Scientist: How does a binder grip a mostly helical surface where small, greasy side chains lie among charged ones? That is the problem posed by this plasmid stabilization system protein from Pirellulaceae.

The target sequence is: MSRYLLSHSANANLDEIAGDASNAVAILEALHNTFQVLANHPGVGTLREDLLPGIRVFSPPRPANNYVIFFYPISGGIEVAAVIHGSRDWISMFTDGFRPKKS

The starting nanobody is: QVQLVESGGGLVQAGGSLRLSCAASGYTPGILVMGWFRQAPGKEREGVAAMRISDGTTLYADSVKGRFTISRDKGKNTVYLQMDSLKPEDTATYYCAAVVKTPAGGLPFHWGQGTQVTVSS

In silico complex, binder last:
């Protein structure tokens, strides 16, 4: 059975999402179901070599439709690299090297 | 296995109050978020309130802000929904729900069986 792995960044994103809305359980459930679909069918994501080598993106269905999933195909499934709210300027984040500012 | 058990539902007059409880039993390390949903007949289930367990952050649907309060017992895996100033449109089956984040990276989610709240005018 194909599996998904969560990167450190993706884990932090899920922690943030848990505090985003009154329906957070339903959002996280939809994300989980989507991660599992992507693990079984990694090619359905859109390849975005312009962001990072090999990265794919996918928009989950409602109620998680305001988020974008960033992932890599791996042996046996996928690795989820990030889950970012679609209102954010995530293109700018990747063109700046996808590095959080140090504090 | 996590099991969620709701209690505290019932019949109440408009303007009244109820307190719902949701106890999480079984193995529960890593609960990420617990929340309350409701569903009236013929309507889609909607999120009412949620609490991120790590820091206690709470969130509410606009329709219940100022009237409903989610809280928890420290040291127990129990959350509450205090419902004040109840209206007939709050009539619904109320469900407790949780997402757990496992060390292996899984996200098991759990739903209670539901408890009926009926608000008479």
């Amino acid at each position: 059975m194909s599996r998904y792995l969560l990167s450190h960044s993706a884990n932090a994103n899920l922690d943030e999402i848990a505090g985003d809305a009154s329906n957070a359980v339903a959002i996280l459930e939809a994300l989980h179901n989507t991660f599992q679909v992507l693990a079984n069918h990694p090619g359905v994501g859109t390849l975005r070599e312009d962001l990072l080598p090999g990265i794919r993106v996918f928009s989950p269905p409602r109620p998680a439709n305001n988020y974008v999933i960033f992932f890599y195909p791996i042996s046996g499934g996928i690795e989820v690299a990030a889950v970012i709210h679609g209102s954010r300027d995530w293109i700018s984040m990747f063109t700046d090297g996808f590095r959080p500012k140090k504090s | 296995q996590v099991q969620l058990v709701e209690s505290g539902g019932g019949l109440v007059q408009a303007g009244g109050s109820l307190r719902l409880s949701c106890a999480a039993s079984g193995y529960t390390p890593g609960i990420l978020v617990m929340g309350w949903f409701r569903q009236a007949p013929g309507k889609e289930r909607e999120g009412v309130a949620a609490m991120r367990i790590s820091d206690g952050t709470t969130l509410y649907a606009d329709s219940v802000k100022g009237r409903f309060t989610i809280s928890r017992d420290k040291g127990k895996n129990t959350v509450y929904l205090q419902m004040d100033s109840l209206k007939p449109e709050d009539t619904a089956t109320y469900y407790c729900a949780a997402v757990v984040k496992t060390p292996a990276g899984g996200l098991p989610f759990h739903w209670g069986q539901g408890t009926q709240v009926t608000v008479s005018s």

Colleague: It needs close nonpolar contact as well as partners for the polar groups. Every structure and binding change here is a computational prediction, not a measurement. Numbering runs sequentially along each chain, with no antibody scheme, and I mark target residues as such; the rest are the nanobody's.

Scientist: What does L32F+G35N+G105Y do?

Colleague: It is predicted to bind much worse. Leu32 in CDR1 rests against target Asp15 and Ala18, while Gly35 grazes target Val25 and Gly105 skims target Tyr4 and Leu6. Every replacement is larger, so crowding is plausible, but the variant has no reliable placement to show it.

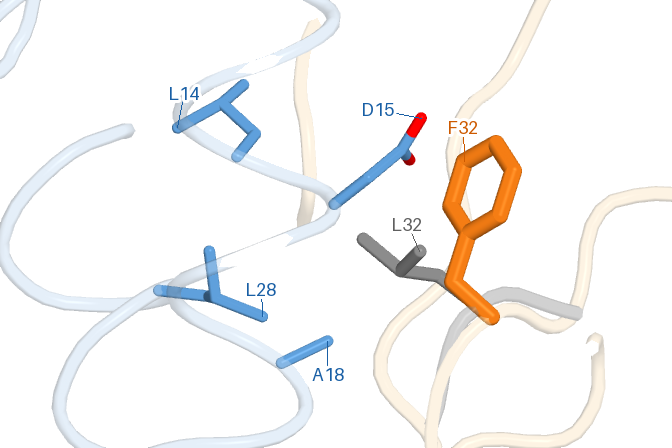
L32F overlaid on the parent pose near target Asp15 and Ala18, with the old side chain gray, the new orange and target residues blue. Here and below, any dashes link polar atoms that lie close in one sampled model; the text follows the consensus of the predictions, so the two can differ.

Scientist: And L32V+T57I+F109W?

Colleague: This is a far poorer predicted binder, with an uncertain pose. Valine shortens the reach of position 32, and isoleucine enlarges Thr57 beside target Gly19. Tryptophan may be too broad where Phe109 in CDR3 meets target Glu29 and His32.

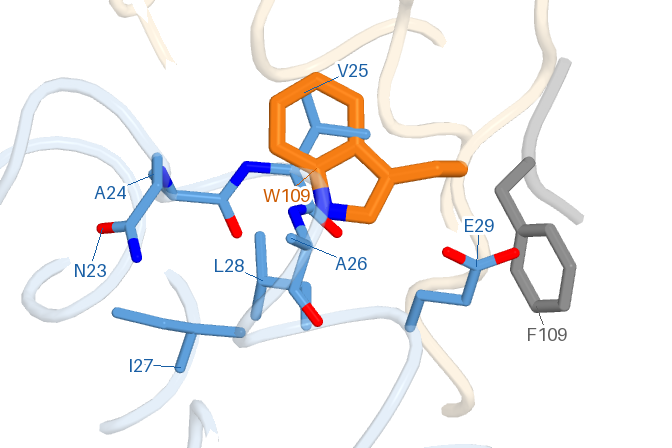
F109W overlaid on the parent pose near target Leu28 and Glu29.

Scientist: How about T57A+L59I+A98S?

Colleague: That is predicted to bind better, and becomes the parent sequence. In CDR2, Ala57 gives up a faint contact with target Gly19, and Ile59 also leaves that glycine while keeping target Asp20 and Ala21. Ser98 brushes target Val25 as alanine did. These contacts don't explain the gain.

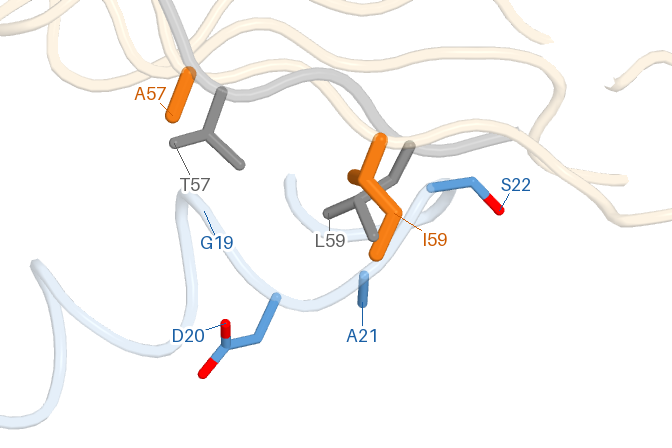
L59I and T57A beside target Gly19, Asp20 and Ala21.

Scientist: What follows from L32F+S98P+V99T?

Colleague: Expect a sharp reduction in affinity. Val99 in CDR3 lies against target Val25 and Leu28, a greasy patch that may not suit threonine's hydroxyl. Pro98 also removes a backbone NH, and Phe32 adds bulk. With the pose unresolved, any could be responsible.

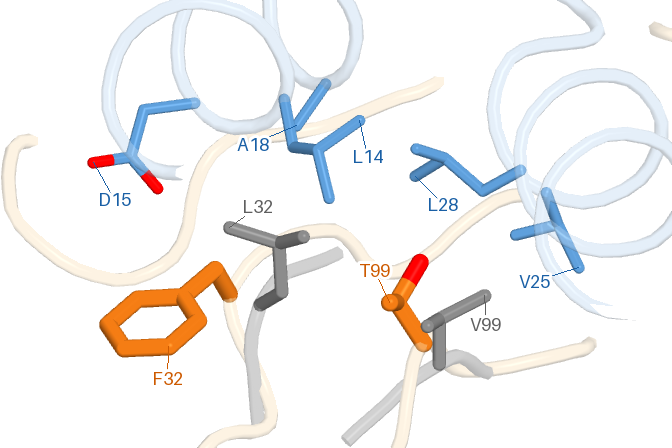
L32F and V99T overlaid on the parent pose near target Ala18, Val25 and Leu28.

Scientist: Take I59V+G106N+L107V.

Colleague: It is predicted to bind far worse and finds no dependable orientation. Shorter valines might lose the contacts of Ile59 with target Asp20 and Ala21, and of Leu107 with target Leu14. Gly106 has no lasting contact, but asparagine could restrict the CDR3 backbone.

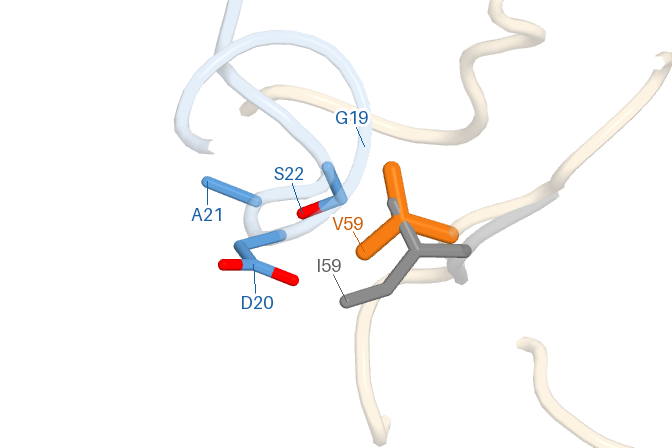
I59V overlaid on the parent pose near target Asp20 and Ala21.

Scientist: What about L32I+R52T+L107F?

Colleague: The result is a much poorer predicted binder, of uncertain placement. Arg52 in CDR2 hydrogen-bonds to the backbone of target Asp15 and lies along target Ala18 and Gly19. Threonine is probably too short for that, though both leucine contacts change shape too.

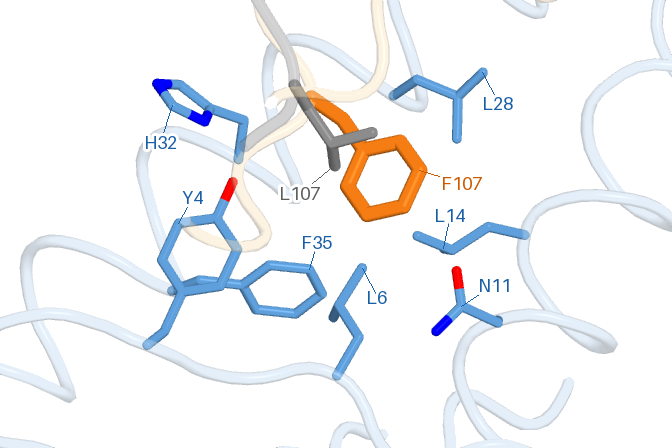
L107F overlaid on the parent pose near target Leu14, His32 and Phe35.

Scientist: And A50L+A97P+F109I?

Colleague: That is expected to reduce affinity greatly. Ala50 in CDR2 touches target Ser22, and Ala97 at the base of CDR3 touches target Val25. Leucine may crowd the first site and proline distort the second, while Ile109 removes an aromatic ring. No trustworthy pose distinguishes these possibilities.

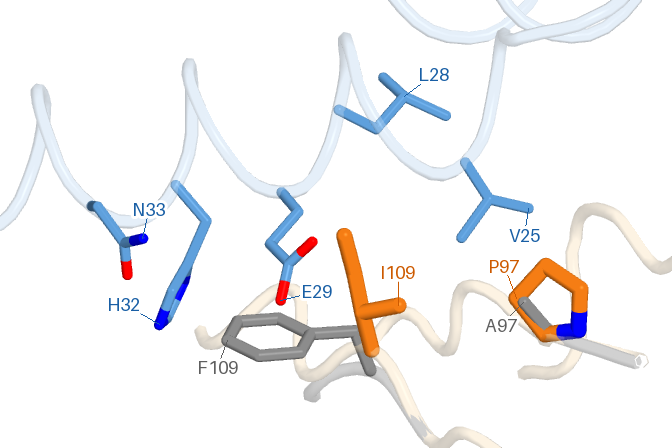
F109I and A97P overlaid on the parent pose near target Val25, Glu29 and His32.

Scientist: How does A97Q+V99Y+F109R fare?

Colleague: It is predicted to bind much worse, without a settled pose. Arginine could in principle pair with target Glu29, but glutamine and tyrosine bring bulk and polar groups to the nonpolar patch around target Val25, which may outweigh any such pairing.

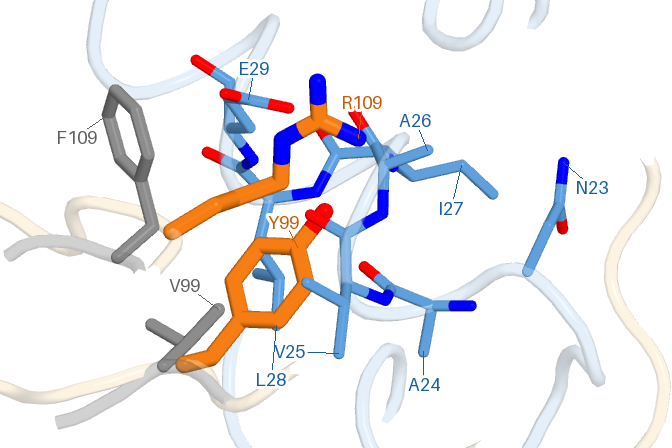
V99Y and F109R overlaid on the parent pose near target Val25, Leu28 and Glu29.

Scientist: What about F109P alone?

Colleague: This mutation is expected to enhance affinity and joins the parent sequence. Proline keeps the contacts with target Glu29 and His32, and Leu107 gains one with target Leu6. An aromatic ring seems unnecessary here; proline may help by constraining the CDR3 backbone.

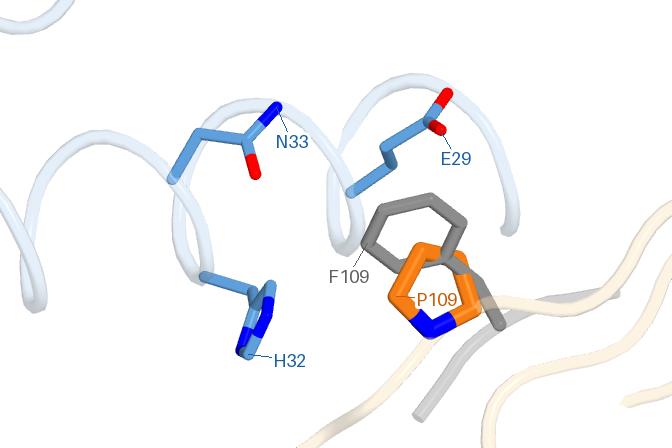
F109P beside target Glu29, His32 and Asn33.

Scientist: And P29S+A57T+I59L?

Colleague: Predicted binding is about the same, so the parent sequence stays. Position 29 in CDR1 makes no steady contact either way. Thr57 grazes target Gly19, and Leu59 adds target Gly19 and Ser22 to its neighbours, yet the extra contact brings no net gain.

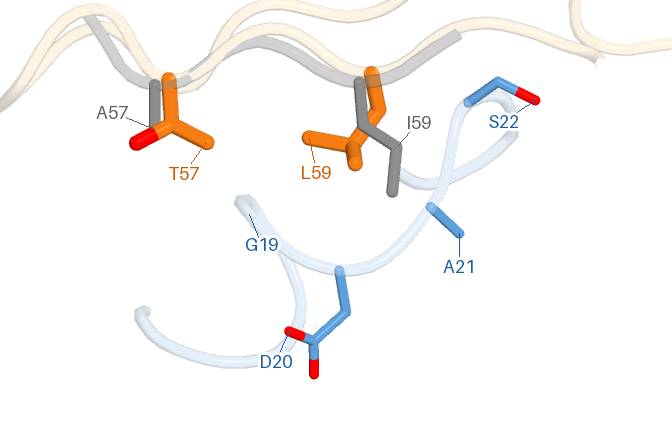
I59L and A57T beside target Gly19 through Ser22.

Scientist: What does I59L+S98A+K101Y give?

Colleague: A far poorer predicted binder, with no clear pose. Lys101 in CDR3 hydrogen-bonds to target Asn11 and forms a salt bridge with target Asp15, and tyrosine removes that charge. The other mutations restore starting residues, making K101Y the likeliest cause.

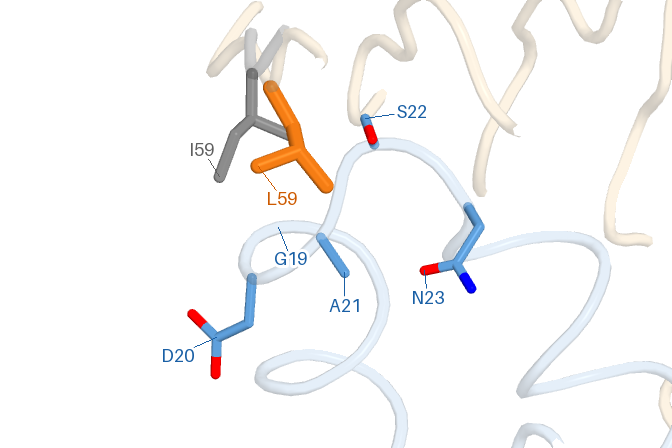
I59L overlaid on the parent pose near target Gly19, Asp20 and Ala21.

Scientist: How about V33I+S98F+P109H?

Colleague: Affinity is expected to fall steeply. Val33 in CDR1 sits against target Ala18 and Val25, so isoleucine, along with Phe98, may overfill that region. His109 also gives up proline's constraint. The placement is too uncertain to say which matters.

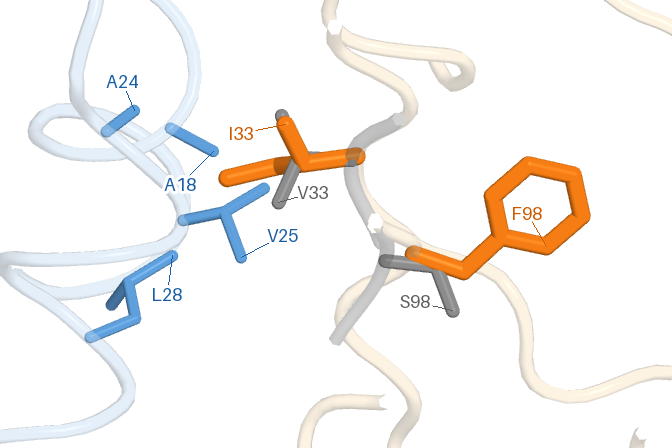
V33I and S98F overlaid on the parent pose near target Ala18 and Val25.

Scientist: And S98N+G105A+G106A?

Colleague: The variant is predicted to bind much worse and cannot be placed reliably. These positions only skim the target: Ser98 at its Val25, Gly105 at its Tyr4 and Leu6, and Gly106 at its Tyr4. The loop may need glycine's backbone freedom, or Asn98 may fit badly.

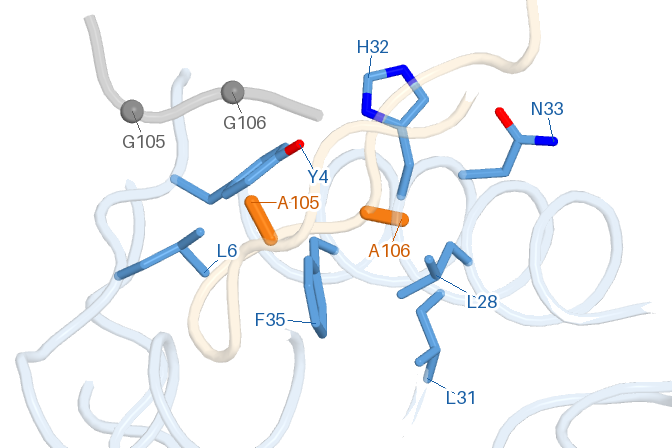
G106A and G105A overlaid on the parent pose near target Tyr4 and Leu6.

Scientist: What happens with L32R+A97I+G106V?

Colleague: It is a much poorer predicted binder, and its pose is doubtful. Arg32 offers a charge to target Asp15 but replaces leucine's nonpolar contact with target Ala18. Branched side chains at 97 and 106 could also crowd target Val25 and Tyr4.

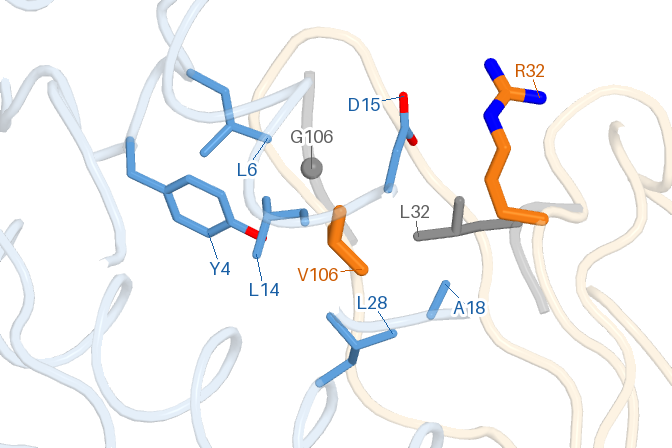
L32R and G106V overlaid on the parent pose near target Tyr4, Asp15 and Ala18.

Scientist: And I59L+S98A+P108A?

Colleague: This is predicted to bind better and becomes the parent sequence. Leu59 regains target Gly19, and Ala98 still brushes target Val25. Ala108 loses proline's light touch on target His32, while Leu107 trades target Leu6 for that histidine. CDR3 may be settling differently, though no mutation is isolated. The step with K101Y shares both reversions, which strengthens the suspicion of that tyrosine.

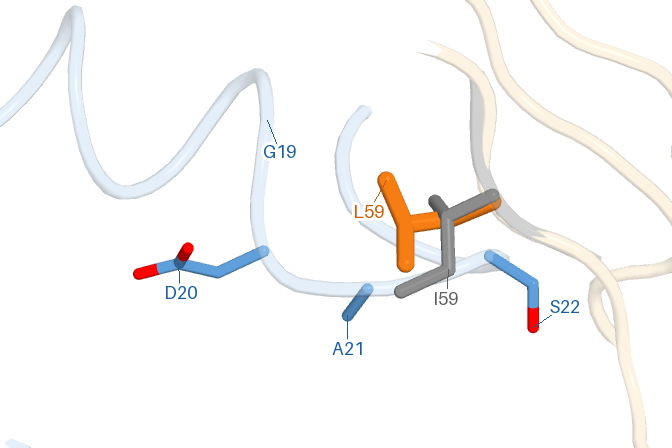
I59L beside target Gly19, Asp20 and Ala21.

Scientist: What about V33W+A50N+R52K?

Colleague: A large reduction in affinity is expected, with no convincing pose. Tryptophan is probably too big for Val33's place by target Ala18 and Val25, and asparagine may crowd target Ser22. Lys52 at least keeps the positive charge near target Asp15.

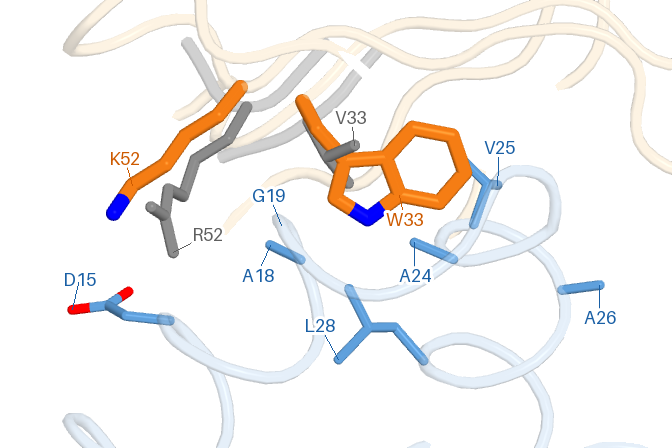
V33W and R52K overlaid on the parent pose near target Asp15, Ala18 and Val25.

Scientist: And R52K+A57T+K101R?

Colleague: Predicted binding is essentially unchanged, so the parent sequence is kept. Lys52 preserves arginine's contacts, including the hydrogen bond to the backbone of target Asp15, and Thr57 grazes target Gly19. In this parent, Lys101 hydrogen-bonds to target Asn11; Arg101 instead forms a salt bridge with target Asp15. Lysine's fit at 52 points to V33W or A50N for the previous step's loss.

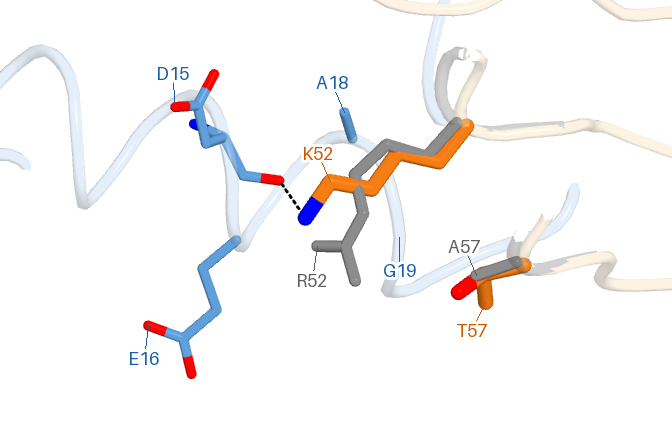
R52K and A57T beside target Asp15, Ala18 and Gly19.

Scientist: Which design is best overall?

Colleague: The current parent sequence, which differs from the start by T57A+P108A+F109P. It is predicted to bind far better, with a confidently modelled interface.

Its sequence is: QVQLVESGGGLVQAGGSLRLSCAASGYTPGILVMGWFRQAPGKEREGVAAMRISDGATLYADSVKGRFTISRDKGKNTVYLQMDSLKPEDTATYYCAAVVKTPAGGLAPHWGQGTQVTVSS

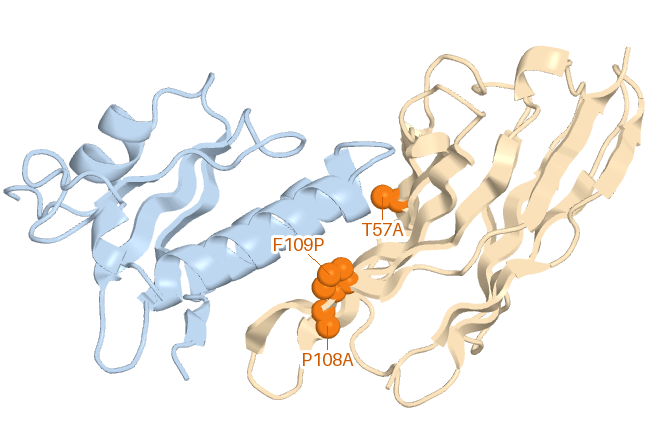
The final complex, with the target pale blue, the nanobody pale orange and side chains that differ from the start as orange spheres.

Scientist: So what does this target want from a binder?

Colleague: The predictions favor close nonpolar contact around target Ala18, Val25 and Leu28, supplied by Leu32, Val33, Ala97 and Val99, with framework Phe37 and Trp111 alongside. They favor small Ala50 by target Ser22, leucine or isoleucine at 59, Leu107 against target Leu14 and His32, and proline over phenylalanine at 109.

On the polar side, they favor long, positive side chains at 52 and 101, near target Asp15 and Asn11, with lysine and arginine apparently both workable. Framework Glu44 pairs with target Arg62, and Trp111 hydrogen-bonds to target Glu29. Backbone hydrogen bonds link Gly47 to target Ser22, and Leu107 to target Tyr4 and His32.

They disfavor bulk or polarity around target Val25, losing the positive side chains, and replacing Gly105 or Gly106. Those warnings come from combined mutations, so each is tentative for any single position.